The target is the site-specific recombinase XerC from Candidatus Accumulibacter.

Target sequence: MAQIKFGKISLQGLALPPAGKRLTVYDTKVPKLALRVTPAGTKTFYVVKRAGTEMAWVKLGAFPEMTVEKAQAEAERILGEFASGANPAEARRTFKAEPTLTKFFTEYGTRHGEKLVVWRDMQQRFRDYLQKPLGDQKLTSITRTMIARALSELEKAGKAPATVKLVRALASGIFGKAIEWGYLESNPAQGVKVAGRTVSRDCAD

Starting nanobody, numbered sequentially: QVQLVESGGGLVQVGGSLRLSCVVSGSVSLNAFVGWYRQAPGKRREMVADISPEGSTDYAGSVKGRFTISRDNAKKTSYLQMNNVKPEDTGVYYCRLELLRDYWGQGTQVTVSS

The predicted pose of the binder on its target:
Amino acid sequence: MAQIKFGKISLQGLALPPAGKRLTVYDTKVPKLALRVTPAGTKTFYVVKRAGTEMAWVKLGAFPEMTVEKAQAEAERILGEFASGANPAEARRTFKAEPTLTKFFTEYGTRHGEKLVVWRDMQQRFRDYLQKPLGDQKLTSITRTMIARALSELEKAGKAPATVKLVRALASGIFGKAIEWGYLESNPAQGVKVAGRTVSRDCAD
Amino acid sequence: QVQLVESGGGLVQVGGSLRLSCVVSGSVSLNAFVGWYRQAPGKRREMVADISPEGSTDYAGSVKGRFTISRDNAKKTSYLQMNNVKPEDTGVYYCRLELLRDYWGQGTQVTVSS
């Protein structure tokens, strides 16, 4: 991969490739910014970006009509679309598939759950209590509030406190593996309270 | 890991047709510079056809009007349709994908006979 420091003079001075070949050089300042040069002397800026799990080129414009500074700024803007939110963890999540909770639970079973004595019971609790309220949500979209609401609906439906605690524990375990396997940075089920404690206790508080 | 695998080469009679395929695997999209090159015995490798990320095609003058490059992004496959082939089209045909670095296939032999 040929790299040079992009500037007006350095790009004007590039040797043209022979007929039947193309030259591609990358900027040292913005490493995914490229200039492609044809034998006829046409010079076009592109940026290489990640789209889901795959890398792709995006055309920016022709040199010299598009300046180096404008090309660098536009490349950084386009690359920033996947890094907006401004932390490397979000960029890492872009490289991994962002499954729904149901899809992730399948992976959870294959990699972990099938080895557990209680796996059949865990599958039933997921199917009965978590799949409808949360199963179609992306892992990254599930909040503490959404989990608390799902558990509260079980309490309203008359489920025993022990059952609600088991569902909470299942959710916490699933999201714990999601963190361990790099899908999440924090466990949204952590610290979610069972409502029986909330009603009686909060009235005293 | 990116891999390119060509297929569809072989013996073809002058004036005949042949379709080459290049299947691409790995963490790359065909929204890239994808091309076909060829090398005849004792000659240097030369571009035959190229397709840009935005879909613009370019052809060597010797094949323009006879060859057509295309791609199917869903199958991650590039095609070179060779029509009205001539003896000078004989050679090893290589598929190329350019994205941060060059990726090349192993090549497939095309032999045009009278």
């Amino acid at each position: 991969m040929a790299q040079i420091k992009f500037g007006k003079i350095s790009l004007q001075g590039l040797a043209l490739p022979p007929a039947g070949k193309r030259l591609t050089v990358y900027d040292t300042k913005v490493p995914k910014l490229a200039l492609r040069v044809t034998p006829a002397g046409t010079k076009t800026f592109y940026v290489v970006k990640r789209a889901g799990t795959e890398m792709a080129w995006v055309k920016l414009g022709a040199f010299p009509e598009m300046t180096v500074e404008k090309a660098q700024a536009e490349a950084e803007r386009i690359l920033g679309e996947f890094a907006s939110g401004a932390n490397p963890a979000e960029a890492r999540r872009t490289f991994k598939a962002e499954p729904t909770l149901t899809k992730f639970f399948t992976e959870y079973g294959t990699r972990h759950g099938e080895k557990l004595v209680v796996w059949r019971d865990m599958q039933q609790r997921f199917r009965d209590y978590l799949q409808k309220p949360l199963g179609d949500q992306k892992l990254t979209s599930i909040t503490r509030t959404m989990i608390a609401r799902a558990l509260s609906e079980l309490e309203k439906a008359g489920k025993a406190p022990a059952t609600v605690k088991l569902v909470r524990a299942l959710a916490s375990g699933i999201f714990g593996k999601a963190i361990e396997w790099g899908y999440l940075e924090s466990n949204p089920a952590q610290g979610v309270k069972v409502a029986g404690r909330t009603v009686s206790r909060d009235c005293a508080d | 890991q990116v891999q390119l695998v060509e297929s569809g080469g072989g013996l073809v009679q002058v004036g005949g047709s042949l379709r080459l395929s290049c299947v691409v695997s790995g963490s790359v999209s065909l929204n890239a510079f994808v091309g076909w090159y060829r090398q005849a015995p004792g000659k240097r490798r030369e571009m035959v056809a190229d397709i840009s990320p935005e879909g613009s095609t370019d052809y060597a003058g010797s094949v323009k009007g006879r060859f057509t490059i295309s791609r199917d992004n869903a199958k991650k496959t590039s095609y070179l349709q060779m029509n009205n082939v001539k003896p000078e089209d004989t050679g090893v045909y290589y598929c190329r994908l350019e994205l941060l670095r060059d990726y090349w296939g192993q090549g497939t032999q095309v032999t045009v006979s009278s």

All structures are computed, and each substitution's effect is inferred from those predictions rather than measured.

Problem: The binder's F33, in CDR1, packs against target R36, Y46 and W57. Is the F33→I mutant predicted to lose affinity?

Solution: Yes, a great deal, and no reliable pose emerges. A branched side chain probably cannot replace the flat phenyl ring here.

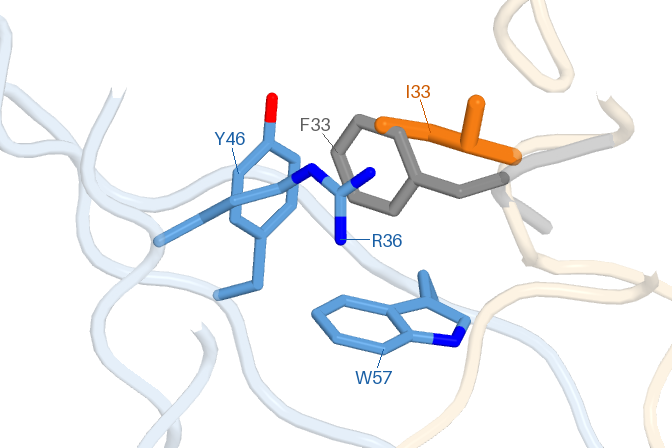
F33→I overlaid on the earlier pose, with the old side chain gray, the new one orange and target R36, Y46 and W57 blue. Only one of the repeated predictions is pictured each time, with dashes for its possible hydrogen bonds; the text goes by what most predictions agree on, which may be fewer bonds.

Problem: What happens to predicted binding when that same F33 keeps its ring and gains a hydroxyl, in F33→Y?

Solution: It deteriorates sharply, leaving the binder's placement uncertain. Aromaticity alone seems insufficient: the hydroxyl may lack room or a hydrogen-bonding partner.

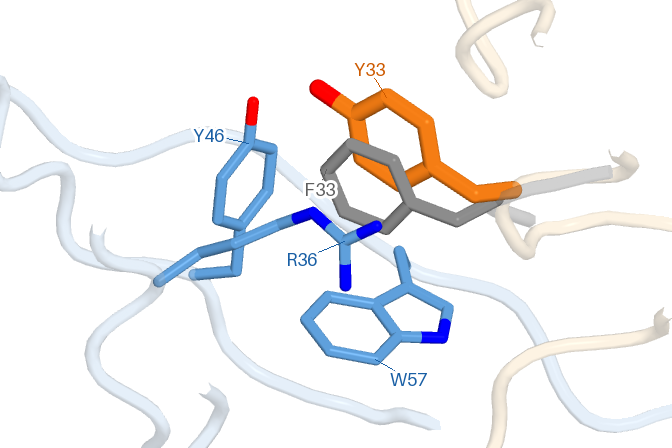
F33→Y overlaid on the earlier pose, with target R36, Y46 and W57.

Problem: The binder's L99, in CDR3, rests on target V48, M55, A56 and W57. Is predicted binding preserved with L99→R?

Solution: No, it's reduced, with no dependable pose. Burying a charge against this nonpolar patch is probably costly.

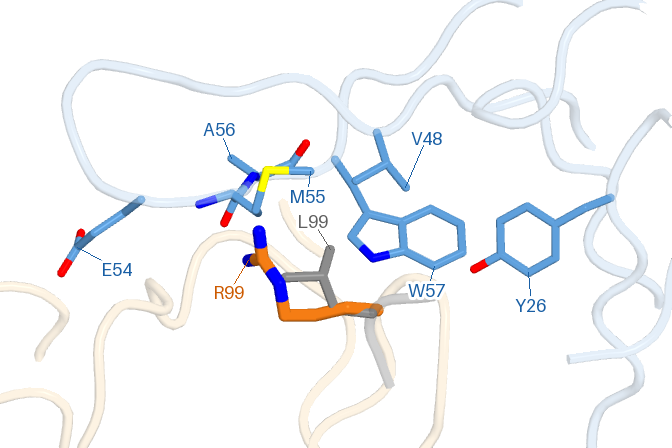
L99→R overlaid on the earlier pose, with target residues including V48, M55, A56 and W57.

Problem: Next door, the binder's L100 contacts target M1, Y26 and V48, with a backbone hydrogen bond to Y26. Is L100→V a predicted gain-of-affinity substitution?

Solution: No, it lowers predicted affinity, and the docking becomes uncertain. Valine is hydrophobic too, but may be too short to reach these partners.

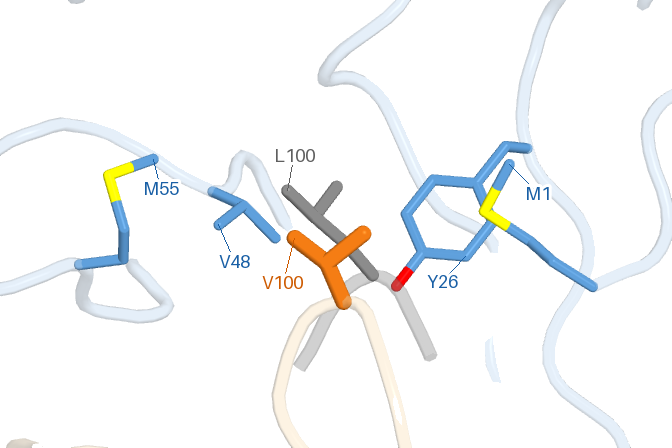
L100→V with target M1, Y26, V48 and M55.

Problem: Back at the binder's ring against target R36, Y46 and W57, is the F33→R mutant expected to lose affinity?

Solution: Yes, the predicted loss is large, and no trustworthy pose appears. Target R36 may repel the new charge, but since isoleucine and tyrosine also fare badly, a close fit to phenylalanine is the likelier common explanation.

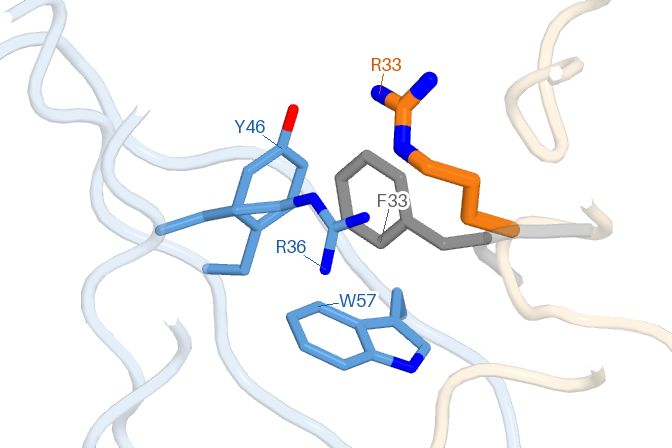
F33→R overlaid on the earlier pose, with target R36, Y46 and W57.

Problem: What happens to predicted binding when L99→F replaces the binder's leucine on target V48, M55, A56 and W57?

Solution: Binding probably improves, and this mutant becomes the running best. F99 covers the same patch, likely filling it better while staying nonpolar, unlike arginine. The backbone hydrogen bond with target Y26 shifts from binder L100 to F99, and binder S29 gains a hydrogen bond to the backbone of target M55.

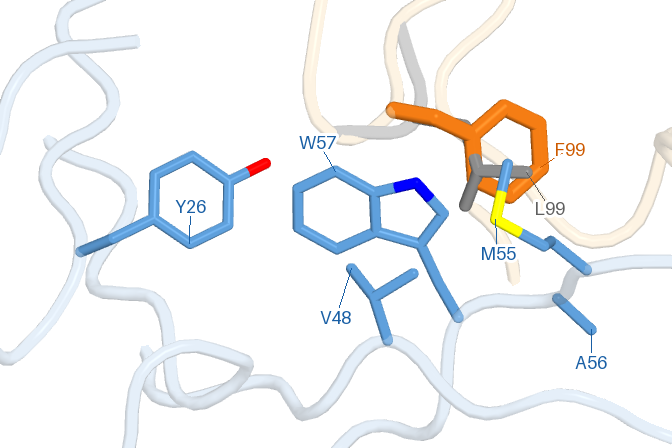
L99→F with the old binder overlaid on the new pose, beside target Y26, V48, M55, A56 and W57.

Problem: The binder's P53, in CDR2, sits against target Y46 and W57. Is predicted binding preserved with P53→F?

Solution: No, it's greatly reduced, and no convincing pose remains. Phenylalanine may be too bulky here, and the loop may need proline's rigidity.

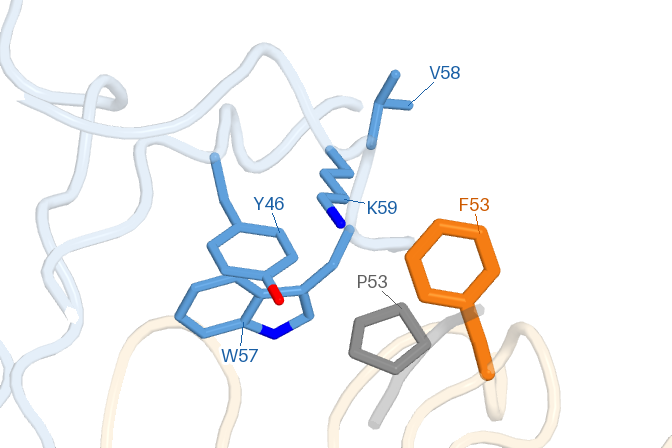
P53→F overlaid on the earlier pose, with target Y46, W57, V58 and K59.

Problem: The binder's S29, in CDR1, touches target E54 and hydrogen-bonds to the backbone of target M55 through both its backbone and its side chain. Is S29→N a predicted gain-of-affinity substitution?

Solution: No, predicted affinity drops. N29 keeps the packing and backbone pairing but loses the side-chain bond. Serine's short hydroxyl seems better placed than the longer amide.

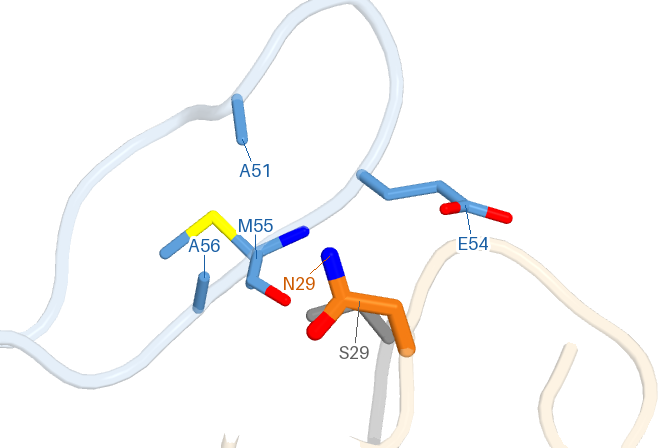
S29→N with target A51, E54, M55 and A56.

Problem: The binder's S27, also in CDR1, pairs backbone to backbone with target M55. Is the S27→Y mutant predicted to lose affinity?

Solution: No, predicted affinity is about the same, so the running best keeps serine. Y27 retains the pairing and adds packing on M55 without evident benefit, suggesting that the backbone matters most here.

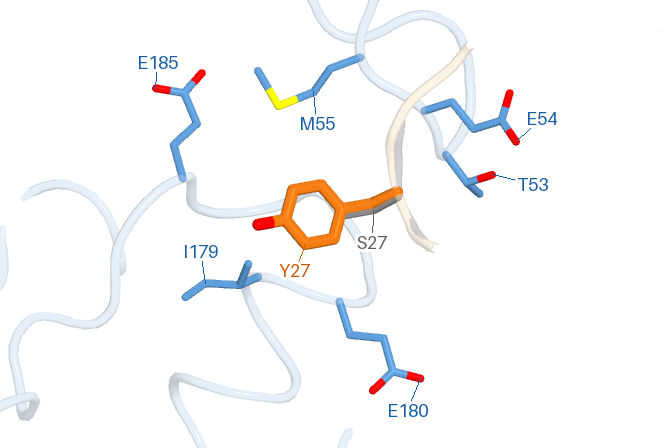
S27→Y with the old binder overlaid on the new pose, near target residues including T53, E54 and M55.

Problem: In the running best, the binder's L100 lies against target M1, Y26 and K32. What happens to predicted binding with L100→M?

Solution: Binding probably improves, and the substitution joins L99→F in the running best. M100 contacts target M1, Y26 and V48. A long, flexible hydrophobic chain plausibly settles where the shorter valine cannot.

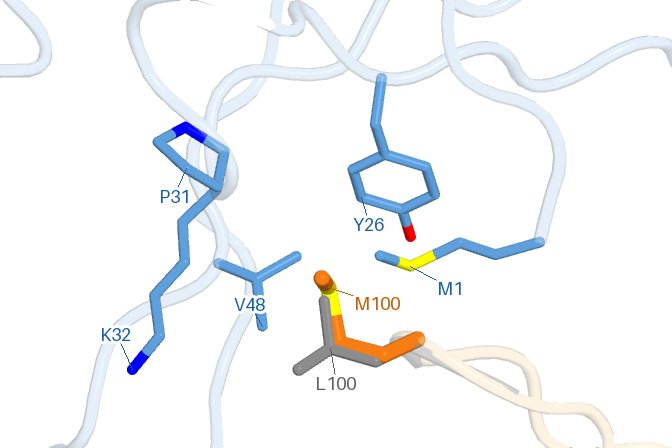
L100→M with target M1, Y26, P31, K32 and V48.

Problem: The binder's V34, in CDR1, makes no consistent contact with the target. Is predicted binding preserved with V34→T?

Solution: Yes, essentially preserved, and the running best stands. T34 also stays clear of the target, and its valine-like shape probably disturbs little.

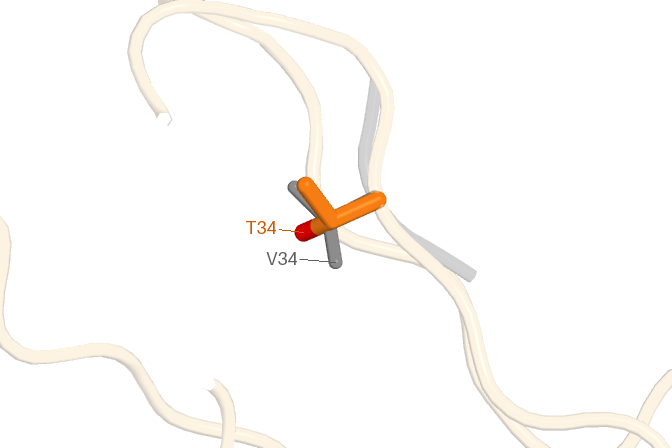
V34→T, with no target residue close enough to draw.

Problem: The binder's G26, in CDR1, only grazes target E54. Is G26→A a predicted gain-of-affinity substitution?

Solution: No, predicted affinity falls steeply. A26 has no lasting target contact, and binder S27 loses its backbone pairing with target M55, though binder E98 gains packing on target W57. Glycine may permit a loop shape that alanine resists.

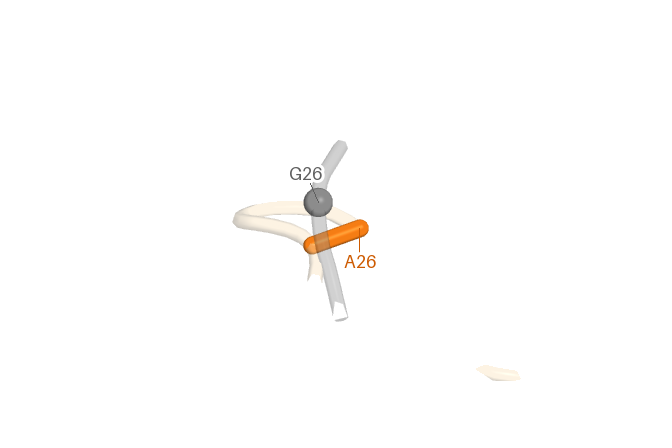
G26→A with the old binder overlaid on the new pose, and no target residue close enough to draw.

Problem: The binder's S52, in CDR2, lightly brushes target Y46. Is the S52→T mutant expected to lose affinity?

Solution: No, it gains predicted affinity and becomes the running best. T52 touches Y46 just as lightly, so the contacts don't explain the gain.

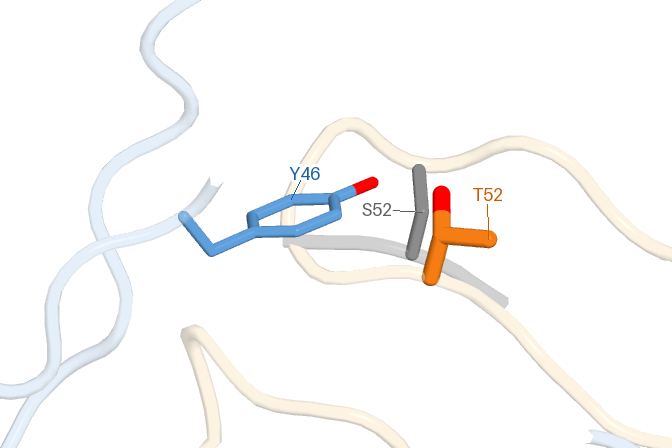
S52→T with target Y46.

Problem: The binder's E98, in CDR3, forms a salt bridge with target R36 and a backbone hydrogen bond to target W57. What happens to predicted binding with E98→Q?

Solution: Binding probably deteriorates. Q98 keeps the backbone bond and hydrogen-bonds to target T24 and R36, but a neutral amide apparently cannot make up for the lost charge pairing.

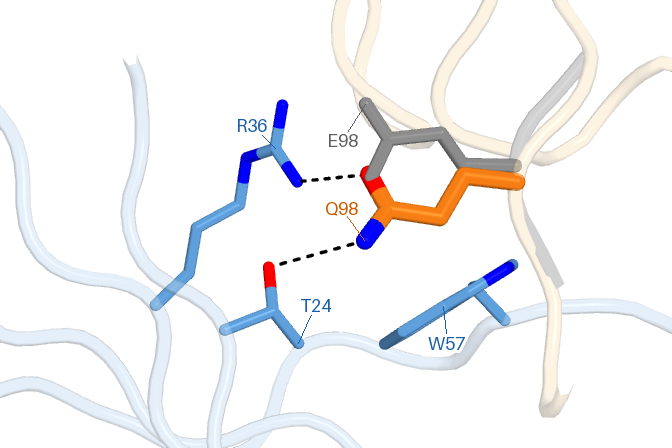
E98→Q with target T24, R36 and W57.

Problem: The binder's V34 still has no regular partner on the target. Is predicted binding preserved with V34→T now that T52 is present?

Solution: Yes, it stays about level, and the substitution is not kept. T34 again makes no stable contact. Binder S29 shifts its packing from target E54 to A56 and loses its side-chain bond to target M55, so that bond may not be essential in every setting.

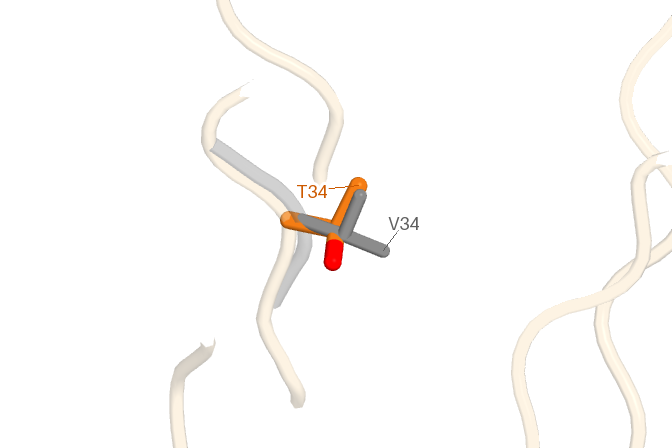
V34→T in the design carrying T52, with no target residue close enough to draw.

The overall best carries S52→T + L99→F + L100→M. It is predicted to bind far better than the starting nanobody, with moderate confidence in the modelled interface.

Final sequence: QVQLVESGGGLVQVGGSLRLSCVVSGSVSLNAFVGWYRQAPGKRREMVADITPEGSTDYAGSVKGRFTISRDNAKKTSYLQMNNVKPEDTGVYYCRLEFMRDYWGQGTQVTVSS

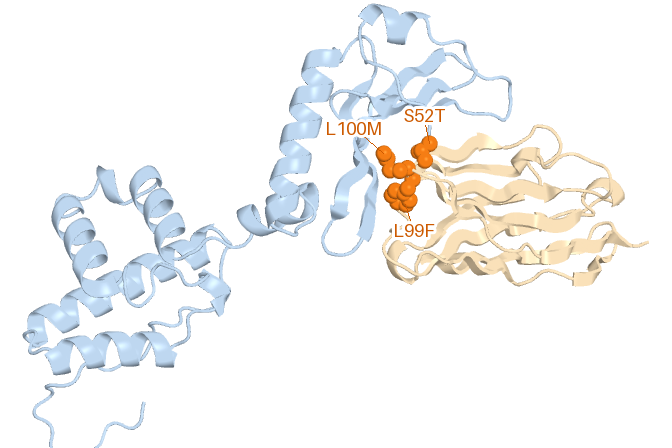
The final complex, with the target pale blue, the binder pale orange and the substituted side chains as orange spheres.

On this target, the predictions favor nonpolar side chains fitted closely to the strands. In CDR3, that means phenylalanine at binder position 99, over target V48, M55, A56 and W57, and methionine at 100, against target M1 and Y26. Binder F33 and P53 both meet target Y46 and W57 and tolerate none of the replacements tried. Threonine is favored at binder position 52, for unclear reasons.

Around this core, the predictions favor a negative charge at binder position 98, facing target R36, and a CDR1 that pairs its backbone with target M55 and W57, with glycine at 26 and serine at 29. The binder's other salt bridges, D50 and D58 to target R22, E54 to target K59, and K76 to target E54, go untested. Binder positions 27 and 34 accept the substitutions tried without predicted gain.

The changes to avoid in the binder, by these predictions, are a positive charge at 99, a short side chain at 100, a neutral amide at 98, added bulk at 26, 29 or 53, and even a small alteration to F33.